# A nanobody against the NrdR ATP-cone domain

The starting design is a nanobody modelled on the ATP-cone domain of the transcriptional repressor NrdR from Anaeromyxobacter sp.

Target sequence: PQVVKKDGRREAFDRAKIVEGVATACQKRPVSTEQVEALVSAVERQVQELGEREIRTTVIGEAVMQRLRTLDEVAYVRFASVYRAFRDVGE

Starting design: EVQLVESGGGLVQPGRSLTLSCAASGSTFSGAVAGWYRQAPGKQRELVAAIWFLFTNYADSVKGRFTISRDNAKNSIYLQMNSLRPEDTALYYCARARPFSPEFPYWGQGTQVTVSS

Predicted starting complex, target first:
């Protein structure tokens, strides 16, 4: 599906960007590469199951945050601190 | 160590376009907030555009005209500047934040953009 940014621009869904963002949040945490991949695959399935031709970046960001919270609370806090700054600033 | 190298600045007429590039070495843009700032003479440095994860933010003065992008394979970010105006004249800096932080300790040397008839 197409990913729609707050400014209305569209990009193709890029799994690798999600993996990089999650992996960065999990640096030096007891989280395996397999756990990161599983999280991203679950997000990817969730997006695909919506069946929409376009999805907002916030749908993806919220899905990642919810799963990170369960996986590793420190990784969640790391991700959320930057996410909130970007979510709130963008109009 | 971490180095950021800007390119693509120059002198252009109003209404024209420029693309700025910033290549990083010693560290990557992936996972960190990266962005473009600018400083006109006598003014404070201001955020122009920032990118992180799947998100982009723009200063109100450039929305609809400028586009930030990231190419992780080239470890680079770009700023496409369309419909340039004289008030866009400034020294443009590439910057990268520390992971999980809004603070930008890593800066390039800057590339000059001058928009004049």
């Amino acid at each position: 599906p197409q990913v729609v940014k707050k400014d209305g621009r569209r990009e193709a869904f890029d799994r690798a960007k999600i993996v990089e963002g999650v992996a960065t949040a999990c640096q030096k945490r007891p989280v395996s590469t397999e756990q990161v991949e599983a999280l991203v695959s679950a997000v990817e399935r969730q997006v695909q199951e919506l069946g929409e031709r376009e999805i907002r970046t916030t749908v993806i960001g919220e899905a990642v945050m919810q799963r990170l919270r369960t996986l590793d609370e420190v990784a969640y806090v790391r991700f959320a601190s930057v996410y909130r700054a970007f979510r709130d600033v963008g109009e | 160590e971490v180095q950021l190298v800007e390119s693509g600045g120059g002198l252009v007429q109003p209404g024209r376009s420029l693309t700025l590039s910033c290549a990083a070495s010693g560290s990557t843009f992936s996972g960190a907030v990266a962005g473009w700032y600018r400083q006109a003479p006598g003014k404070q440095r201001e955020l122009v555009a920032a990118i992180w994860f799947l998100f982009t933010n723009y200063a109100d003065s450039v929305k609809g005209r400028f586009t930030i992008s990231r190419d992780n394979a080239k470890n680079s970010i770009y700023l496409q500047m369309n419909s340039l105006r004289p008030e866009d004249t400034a020294l443009y800096y590439c910057a990268r934040a520390r992971p999980f932080s809004p603070e930008f300790p890593y800066w390039g040397q800057g590339t000059q953009v001058t928009v004049s008839s």

Numbering is sequential along each chain, with no antibody scheme. The binder's CDR2 loop lays Trp52, Phe53, Leu54 and Phe55 against target helices, meeting Ile18, Ile60, Phe79, Tyr83 and Phe86 among others. CDR1 reaches target Glu20 and Phe86, CDR3 lies by target Thr24 and Arg78, and the framework hydrogen-bonds to target Arg9 and Glu20. All structures and outcomes here are model predictions, untested by experiment.

Each variant is built from and compared with the best design so far, called the reference. Substitutions are always in the binder.

## Variant 1

Asn57 in CDR2 rests against target Phe86 and Val89. What does N57L do?

Result: Predicted binding is about the same, and the reference stays. Leucine keeps both contacts and adds target Gly90, but binder Leu54 loses its backbone hydrogen bond to target Lys5, perhaps offsetting any gain.

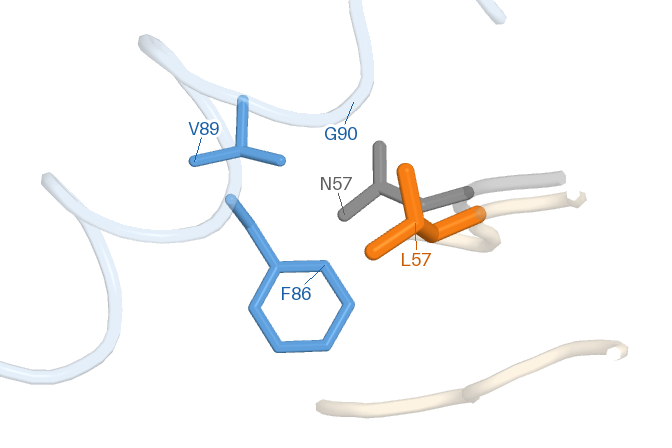
N57L, with the old side chain gray, the new one orange, and target Phe86, Val89 and Gly90 blue. The close-ups each come from a single predicted structure, whose polar contacts are dashed; only those that persist from model to model count as bonds in the text.

## Variant 2

Besides bonding to target Lys5, binder Leu54 touches target Lys17, Thr57 and Ile60. Binder Phe100 covers target Thr24, Ala25 and Arg78. How does L54D+F100S fare?

Result: It is predicted to bind far worse, with no reliable placement on the target. Removing two hydrophobic side chains is a plausible cause, though their shares cannot be separated.

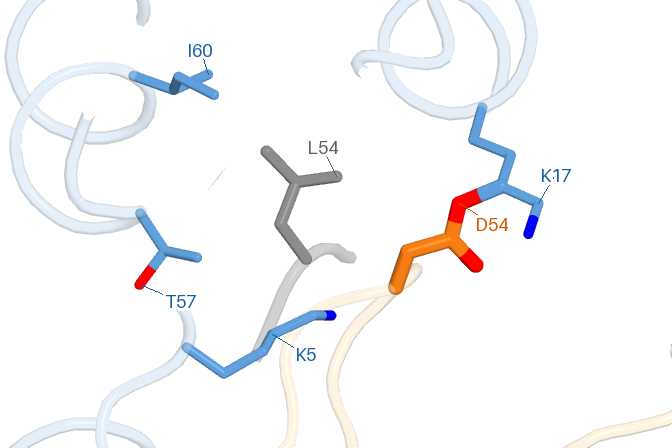
L54D beside target Lys5, Lys17, Thr57 and Ile60.

## Variant 3

Ser30 in CDR1 touches target Glu20, and binder Leu54 lies against target Lys17 and Ile60. What follows from S30A+L54E?

Result: The pair is predicted to impair binding. Ala30 only grazes the target. Glu54 forms a salt bridge with target Lys5 but lies near target Glu11, Ile18 and Ile60, so repulsion and charge burial may outweigh the bridge.

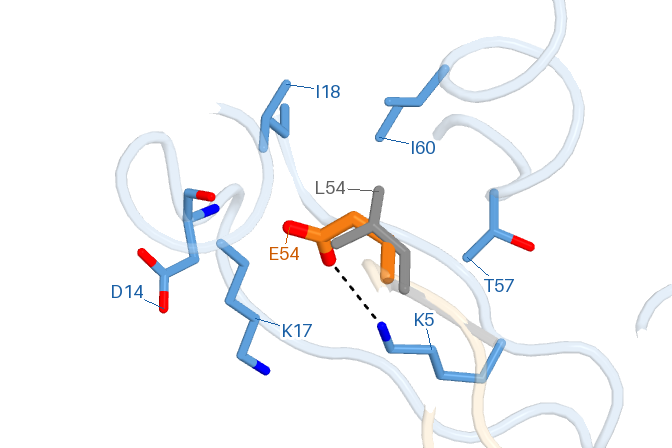
L54E among target Lys5, Lys17, Ile18 and Ile60.

## Variant 4

Tyr58 in CDR2 brushes target Asp7 and Arg9. What is the effect of Y58R?

Result: Modelled binding is essentially unchanged, and the reference stays. Arginine makes a salt bridge with Asp7, but its nearness to the positive Arg9 may cancel the benefit.

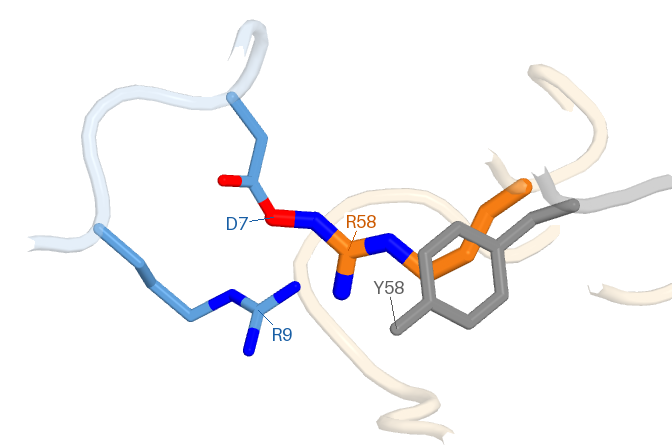
Y58R beside target Asp7 and Arg9.

## Variant 5

Binder Asn57 touches target Phe86 and Val89, while Pro99 in CDR3 has no lasting contact. How does N57K+P99L compare?

Result: It is predicted to bind better and becomes the reference. Lys57 lies on Phe86, Leu99 reaches target Thr24, and framework Arg70 gains a salt bridge with target Glu20. Leucine may add useful packing, and lysine may suit the nearby acidic end of the target, but this variant isolates neither.

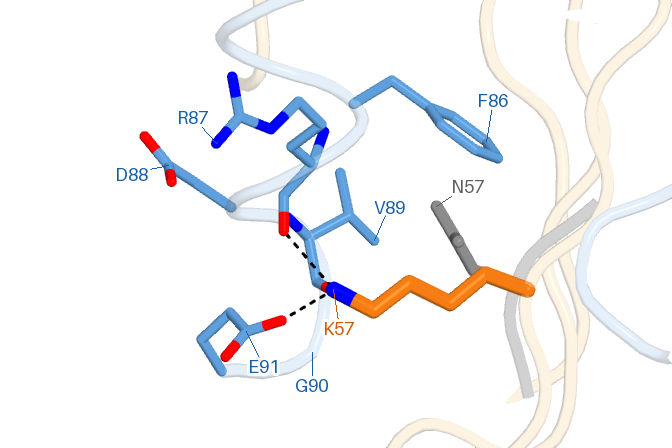
N57K beside the target stretch from Phe86 to Glu91.

## Variant 6

In CDR3, Phe100 covers target Thr24, Ala25 and Arg78, and Ser101 grazes target Val82. What does F100E+S101W do?

Result: The complex is predicted to be destabilized. Trp101 meets target Ala85, but Glu100 hardly reaches Arg78 despite their opposite charges. Lost packing may be responsible, along with lost hydrogen bonds to target Lys5 and Glu20.

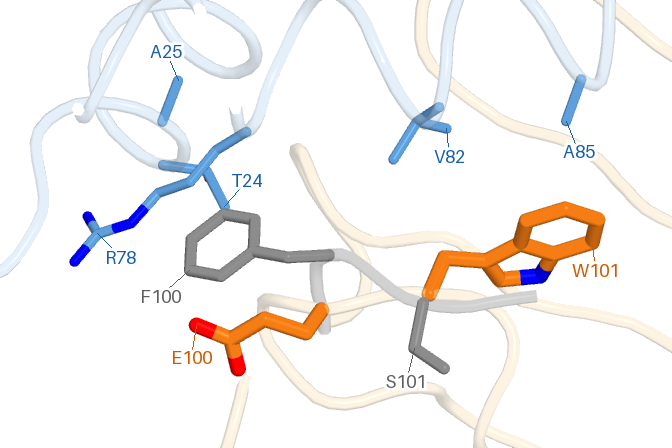
F100E+S101W with target Thr24, Ala25, Arg78, Val82 and Ala85.

## Variant 7

Val33 in CDR1 sits against target Phe86. What happens with V33L?

Result: This substitution is predicted to improve binding and is carried forward. Leu33 has the same partner, so the contacts alone do not explain the gain. The longer side chain may fit the ring more snugly.

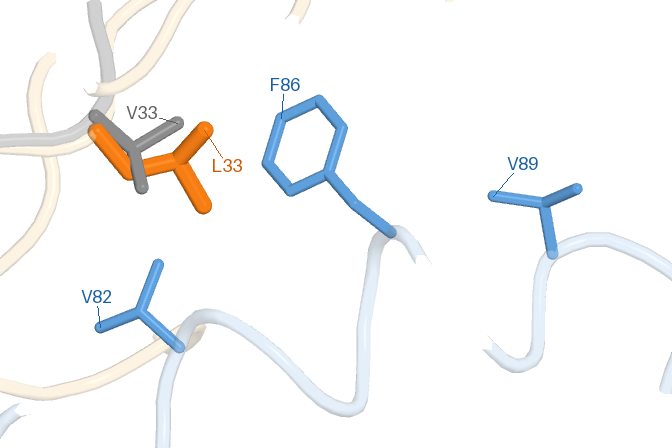
V33L near target Val82, Phe86 and Val89.

## Variant 8

Binder Ser30 now hydrogen-bonds to target Glu20, and binder Leu99 rests on target Thr24. How does S30H+L99N fare?

Result: By the model, it is less likely to bind. His30 makes a backbone hydrogen bond to Thr24, and Asn99 bonds to target Gln27. However, binder positions 30 and 31 both lose their bonds to Glu20, apparently a poor exchange.

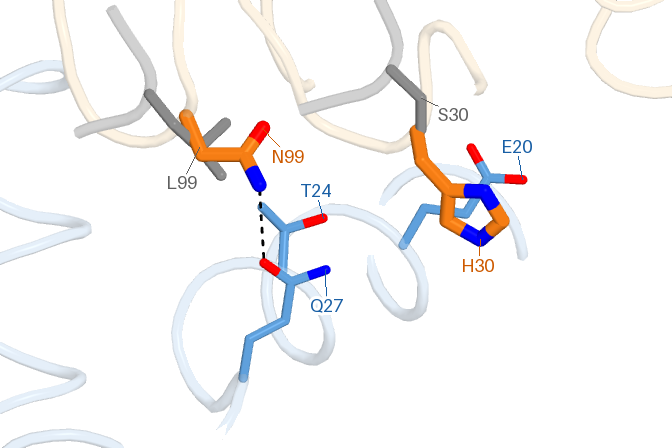
S30H+L99N with target Glu20, Thr24 and Gln27.

## Variant 9

Binder Trp52 contacts target Phe79, Val82, Tyr83 and Phe86. Binder Phe55 shares the last two and also meets target Thr57 and Thr58. What does W52F+F55L do?

Result: The prediction is that it probably binds worse. Both new residues keep the same partners, but the smaller side chains may fill this aromatic patch less completely.

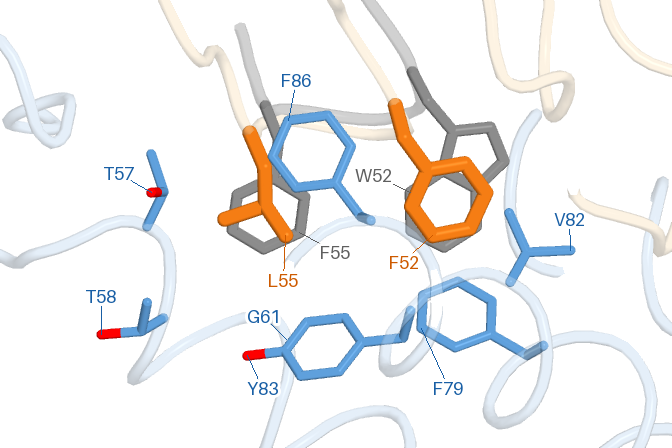
W52F+F55L against target Thr57, Thr58, Phe79, Val82, Tyr83 and Phe86.

## Variant 10

The backbone of Gly31 in CDR1 bonds to target Glu20. Binder Phe100 covers target Thr24, Ala25 and Arg78, with a backbone bond to target Ser81. What about G31H+F100L?

Result: In the model, this probably impairs binding. His31 hydrogen-bonds to Thr24, but Leu100 gives up Ala25 and Ser81. Binder Ser30 and Arg70 also lose their polar links to Glu20, which may contribute.

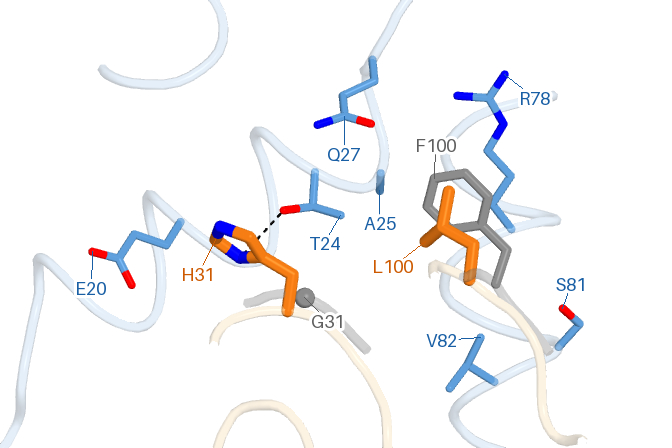
G31H+F100L with target Glu20, Thr24, Ala25, Arg78 and Ser81.

## Variant 11

Binder Lys57 lies on target Phe86 and Val89. Binder Tyr58 now presses against target Asp7 and Arg9, hydrogen-bonding to the latter. How does K57H+Y58R compare?

Result: It is predicted to bind worse. His57 keeps both partners, but Arg58 holds no stable contact. Y58R alone was neutral earlier, so the cost may come from losing lysine, or from replacing a tyrosine that is now more engaged.

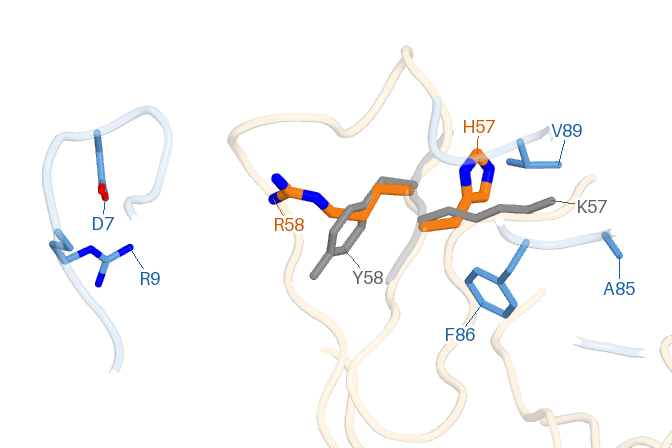
K57H+Y58R with target Asp7, Arg9, Phe86 and Val89.

## Variant 12

With binder Lys57 on target Phe86 and Val89, what does K57N do alone?

Result: Restoring asparagine probably destabilizes the modelled complex. Asn57 keeps Phe86 but not Val89. This suggests that lysine contributed to the gain in variant 5, perhaps through its length or charge.

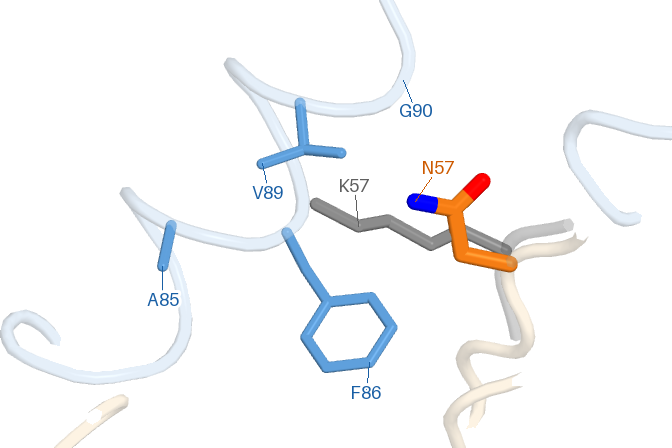
K57N near target Ala85, Phe86, Val89 and Gly90.

## Variant 13

Phe53 in CDR2 touches target Ile18, Gly21 and Phe79, and binder Phe100 spans target Thr24, Ala25 and Arg78. What follows from F53V+F100T?

Result: It is predicted to bind about as well, and the reference stays. Val53 meets target Lys17 and Gly21, while Thr100 keeps only Arg78. Binder Lys57 gains a bond to the backbone of target Phe86, but the contacts do not readily explain why so much lost packing is tolerated.

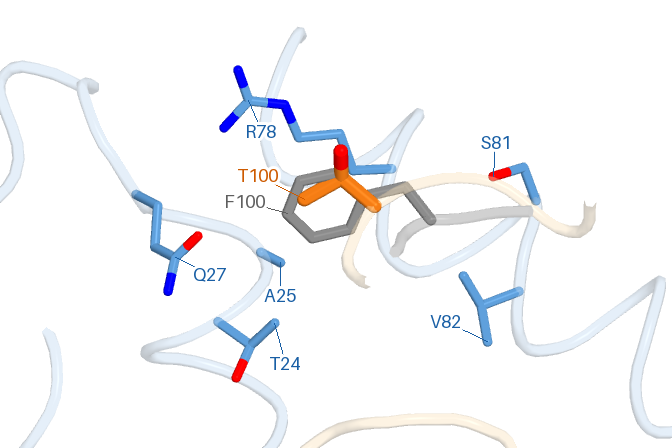
F100T with target Thr24, Ala25, Arg78 and Ser81.

## Variant 14

Binder Leu54 touches target Lys17, Thr57 and Ile60, and its neighbour Phe55 leans on target Tyr83 and Phe86. How does L54D+F55Y fare?

Result: By the model, it is far less likely to bind, and no dependable complex emerges. Both variants containing Asp54 behave this way, which points to a short, charged side chain being unsuitable there, although L54D is never tried alone.

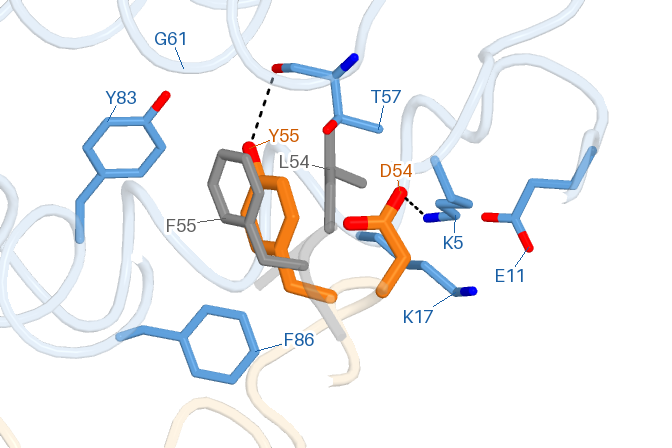
L54D+F55Y with target Lys5, Glu11, Lys17, Tyr83 and Phe86.

## Variant 15

Binder Leu33 and Lys57 both contact target Phe86, and Lys57 also meets target Val89. What does L33V+K57N do?

Result: Predicted binding is probably worse. The restored starting residues keep the same partners, so the contacts offer no explanation, but the direction agrees with variants 7 and 12.

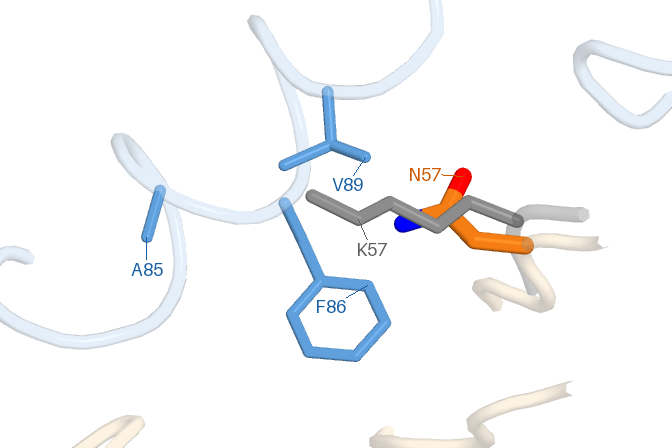
K57N beside target Ala85, Phe86 and Val89.

## Variant 16

Ile51 in CDR2 only skims target Phe86, as Ser101 in CDR3 does target Val82. What is the effect of I51M+S101L?

Result: The pair is predicted to stabilize the complex and joins the reference. Met51 still only skims Phe86, and Leu101 has no persistent contact. The effect may be indirect: binder Leu54 gains target Ile18, and binder Lys57 bonds to the backbone of Phe86.

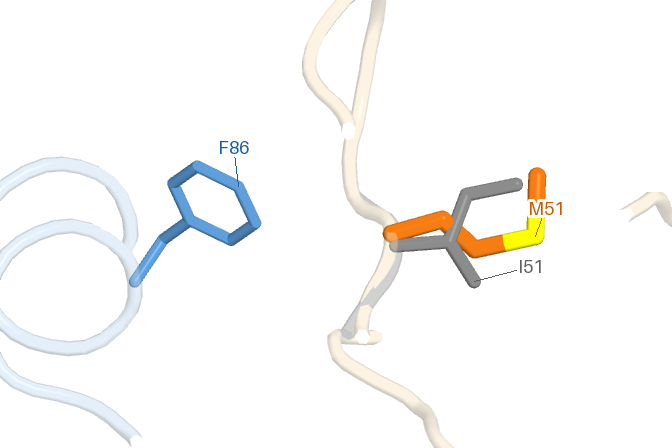
I51M near target Phe86.

## Variant 17

Binder Leu54 now touches target Lys17, Ile18, Thr57 and Ile60, while Glu103 in CDR3 has no regular partner. How does L54I+E103V compare?

Result: Predicted binding hardly changes, and the reference stays. Ile54 loses Ile18 but keeps the rest, including the backbone bond to target Lys5. Val103 remains unengaged. A similar hydrophobic side chain seems acceptable at position 54.

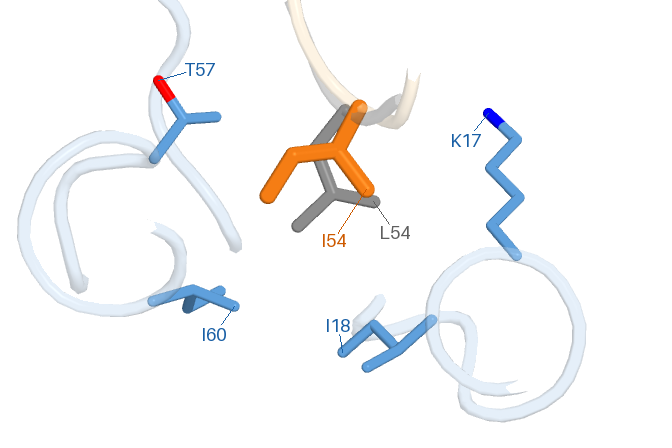
L54I among target Lys17, Ile18, Thr57 and Ile60.

## Variant 18

Binder Leu101 makes no lasting contact with the target. What happens with L101S?

Result: This reversal is predicted to impair binding, so Leu101 matters in this background. Ser101 grazes target Ser81 and Val82, while framework Leu47 loses target Val89 and Gly90. Leucine may act by shaping CDR3 or the way the binder sits.

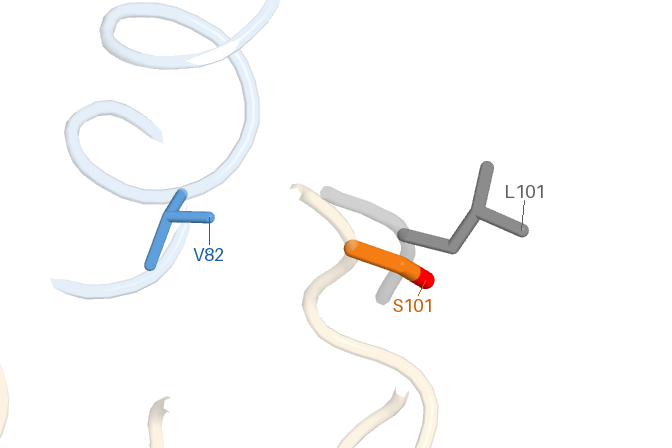
L101S near target Val82.

## Variant 19

Binder Gly31 now only brushes target Glu20 and Thr24, and binder Phe53 touches target Ile18, Gly21 and Phe79. What does G31S+F53M do?

Result: It is predicted to bind worse. Ser31 hydrogen-bonds to Thr24 and the backbone of Glu20, but Met53 loses Ile18. Binder Trp52 also loses target Phe86, and binder Leu54 loses target Lys17 and Ile18. Looser CDR2 packing may outweigh the new bonds.

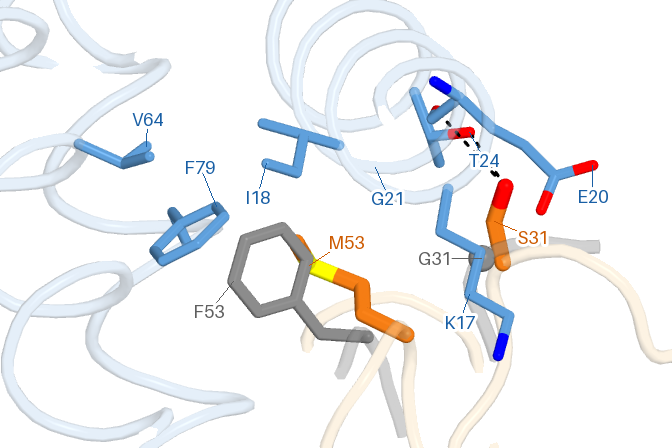
G31S+F53M with target Ile18, Glu20, Gly21, Thr24 and Phe79.

## The final design and the target's preferences

The best design is variant 16, which carries V33L+I51M+N57K+P99L+S101L and is predicted to bind far better than the start.

Final sequence: EVQLVESGGGLVQPGRSLTLSCAASGSTFSGALAGWYRQAPGKQRELVAAMWFLFTKYADSVKGRFTISRDNAKNSIYLQMNSLRPEDTALYYCARARLFLPEFPYWGQGTQVTVSS

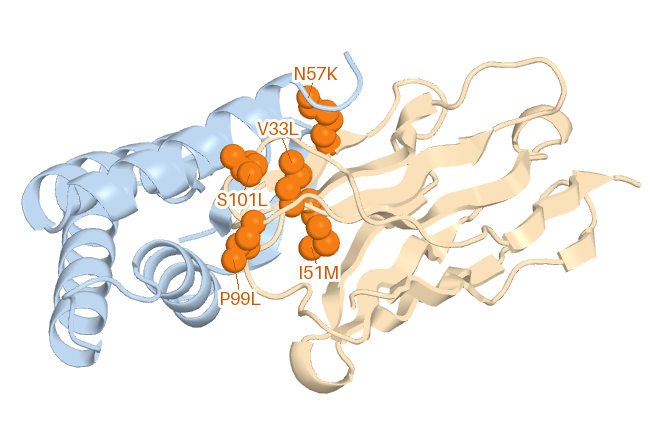
The final complex, with the target pale blue, the binder pale orange and the side chains that differ from the start as orange spheres.

The predictions favor a hydrophobic core at binder positions 52 to 55. Trp52 and Phe55 together probably suit the target's aromatic patch better than smaller residues, and position 54 takes leucine or isoleucine. Beside target Phe86, the model prefers leucine at binder position 33 and probably lysine at 57, which in the final design bonds to the backbone of target Phe86, Arg87 and Val89.

In CDR3, the predictions favor Leu101 despite its lack of direct contact. Binder Leu99 and Met51 are retained without being isolated. Phenylalanine is a sound choice at binder positions 53 and 100, although valine and threonine there are tolerated together. Around this core, binder Ser30, Arg70 and Asn72 hold target Glu20, while binder Tyr58 and Thr67 hold target Arg9.

The predictions argue most strongly against an acidic residue at binder position 54. They also discourage trading established packing or the bonds to target Glu20 for new polar contacts at the edge of the interface.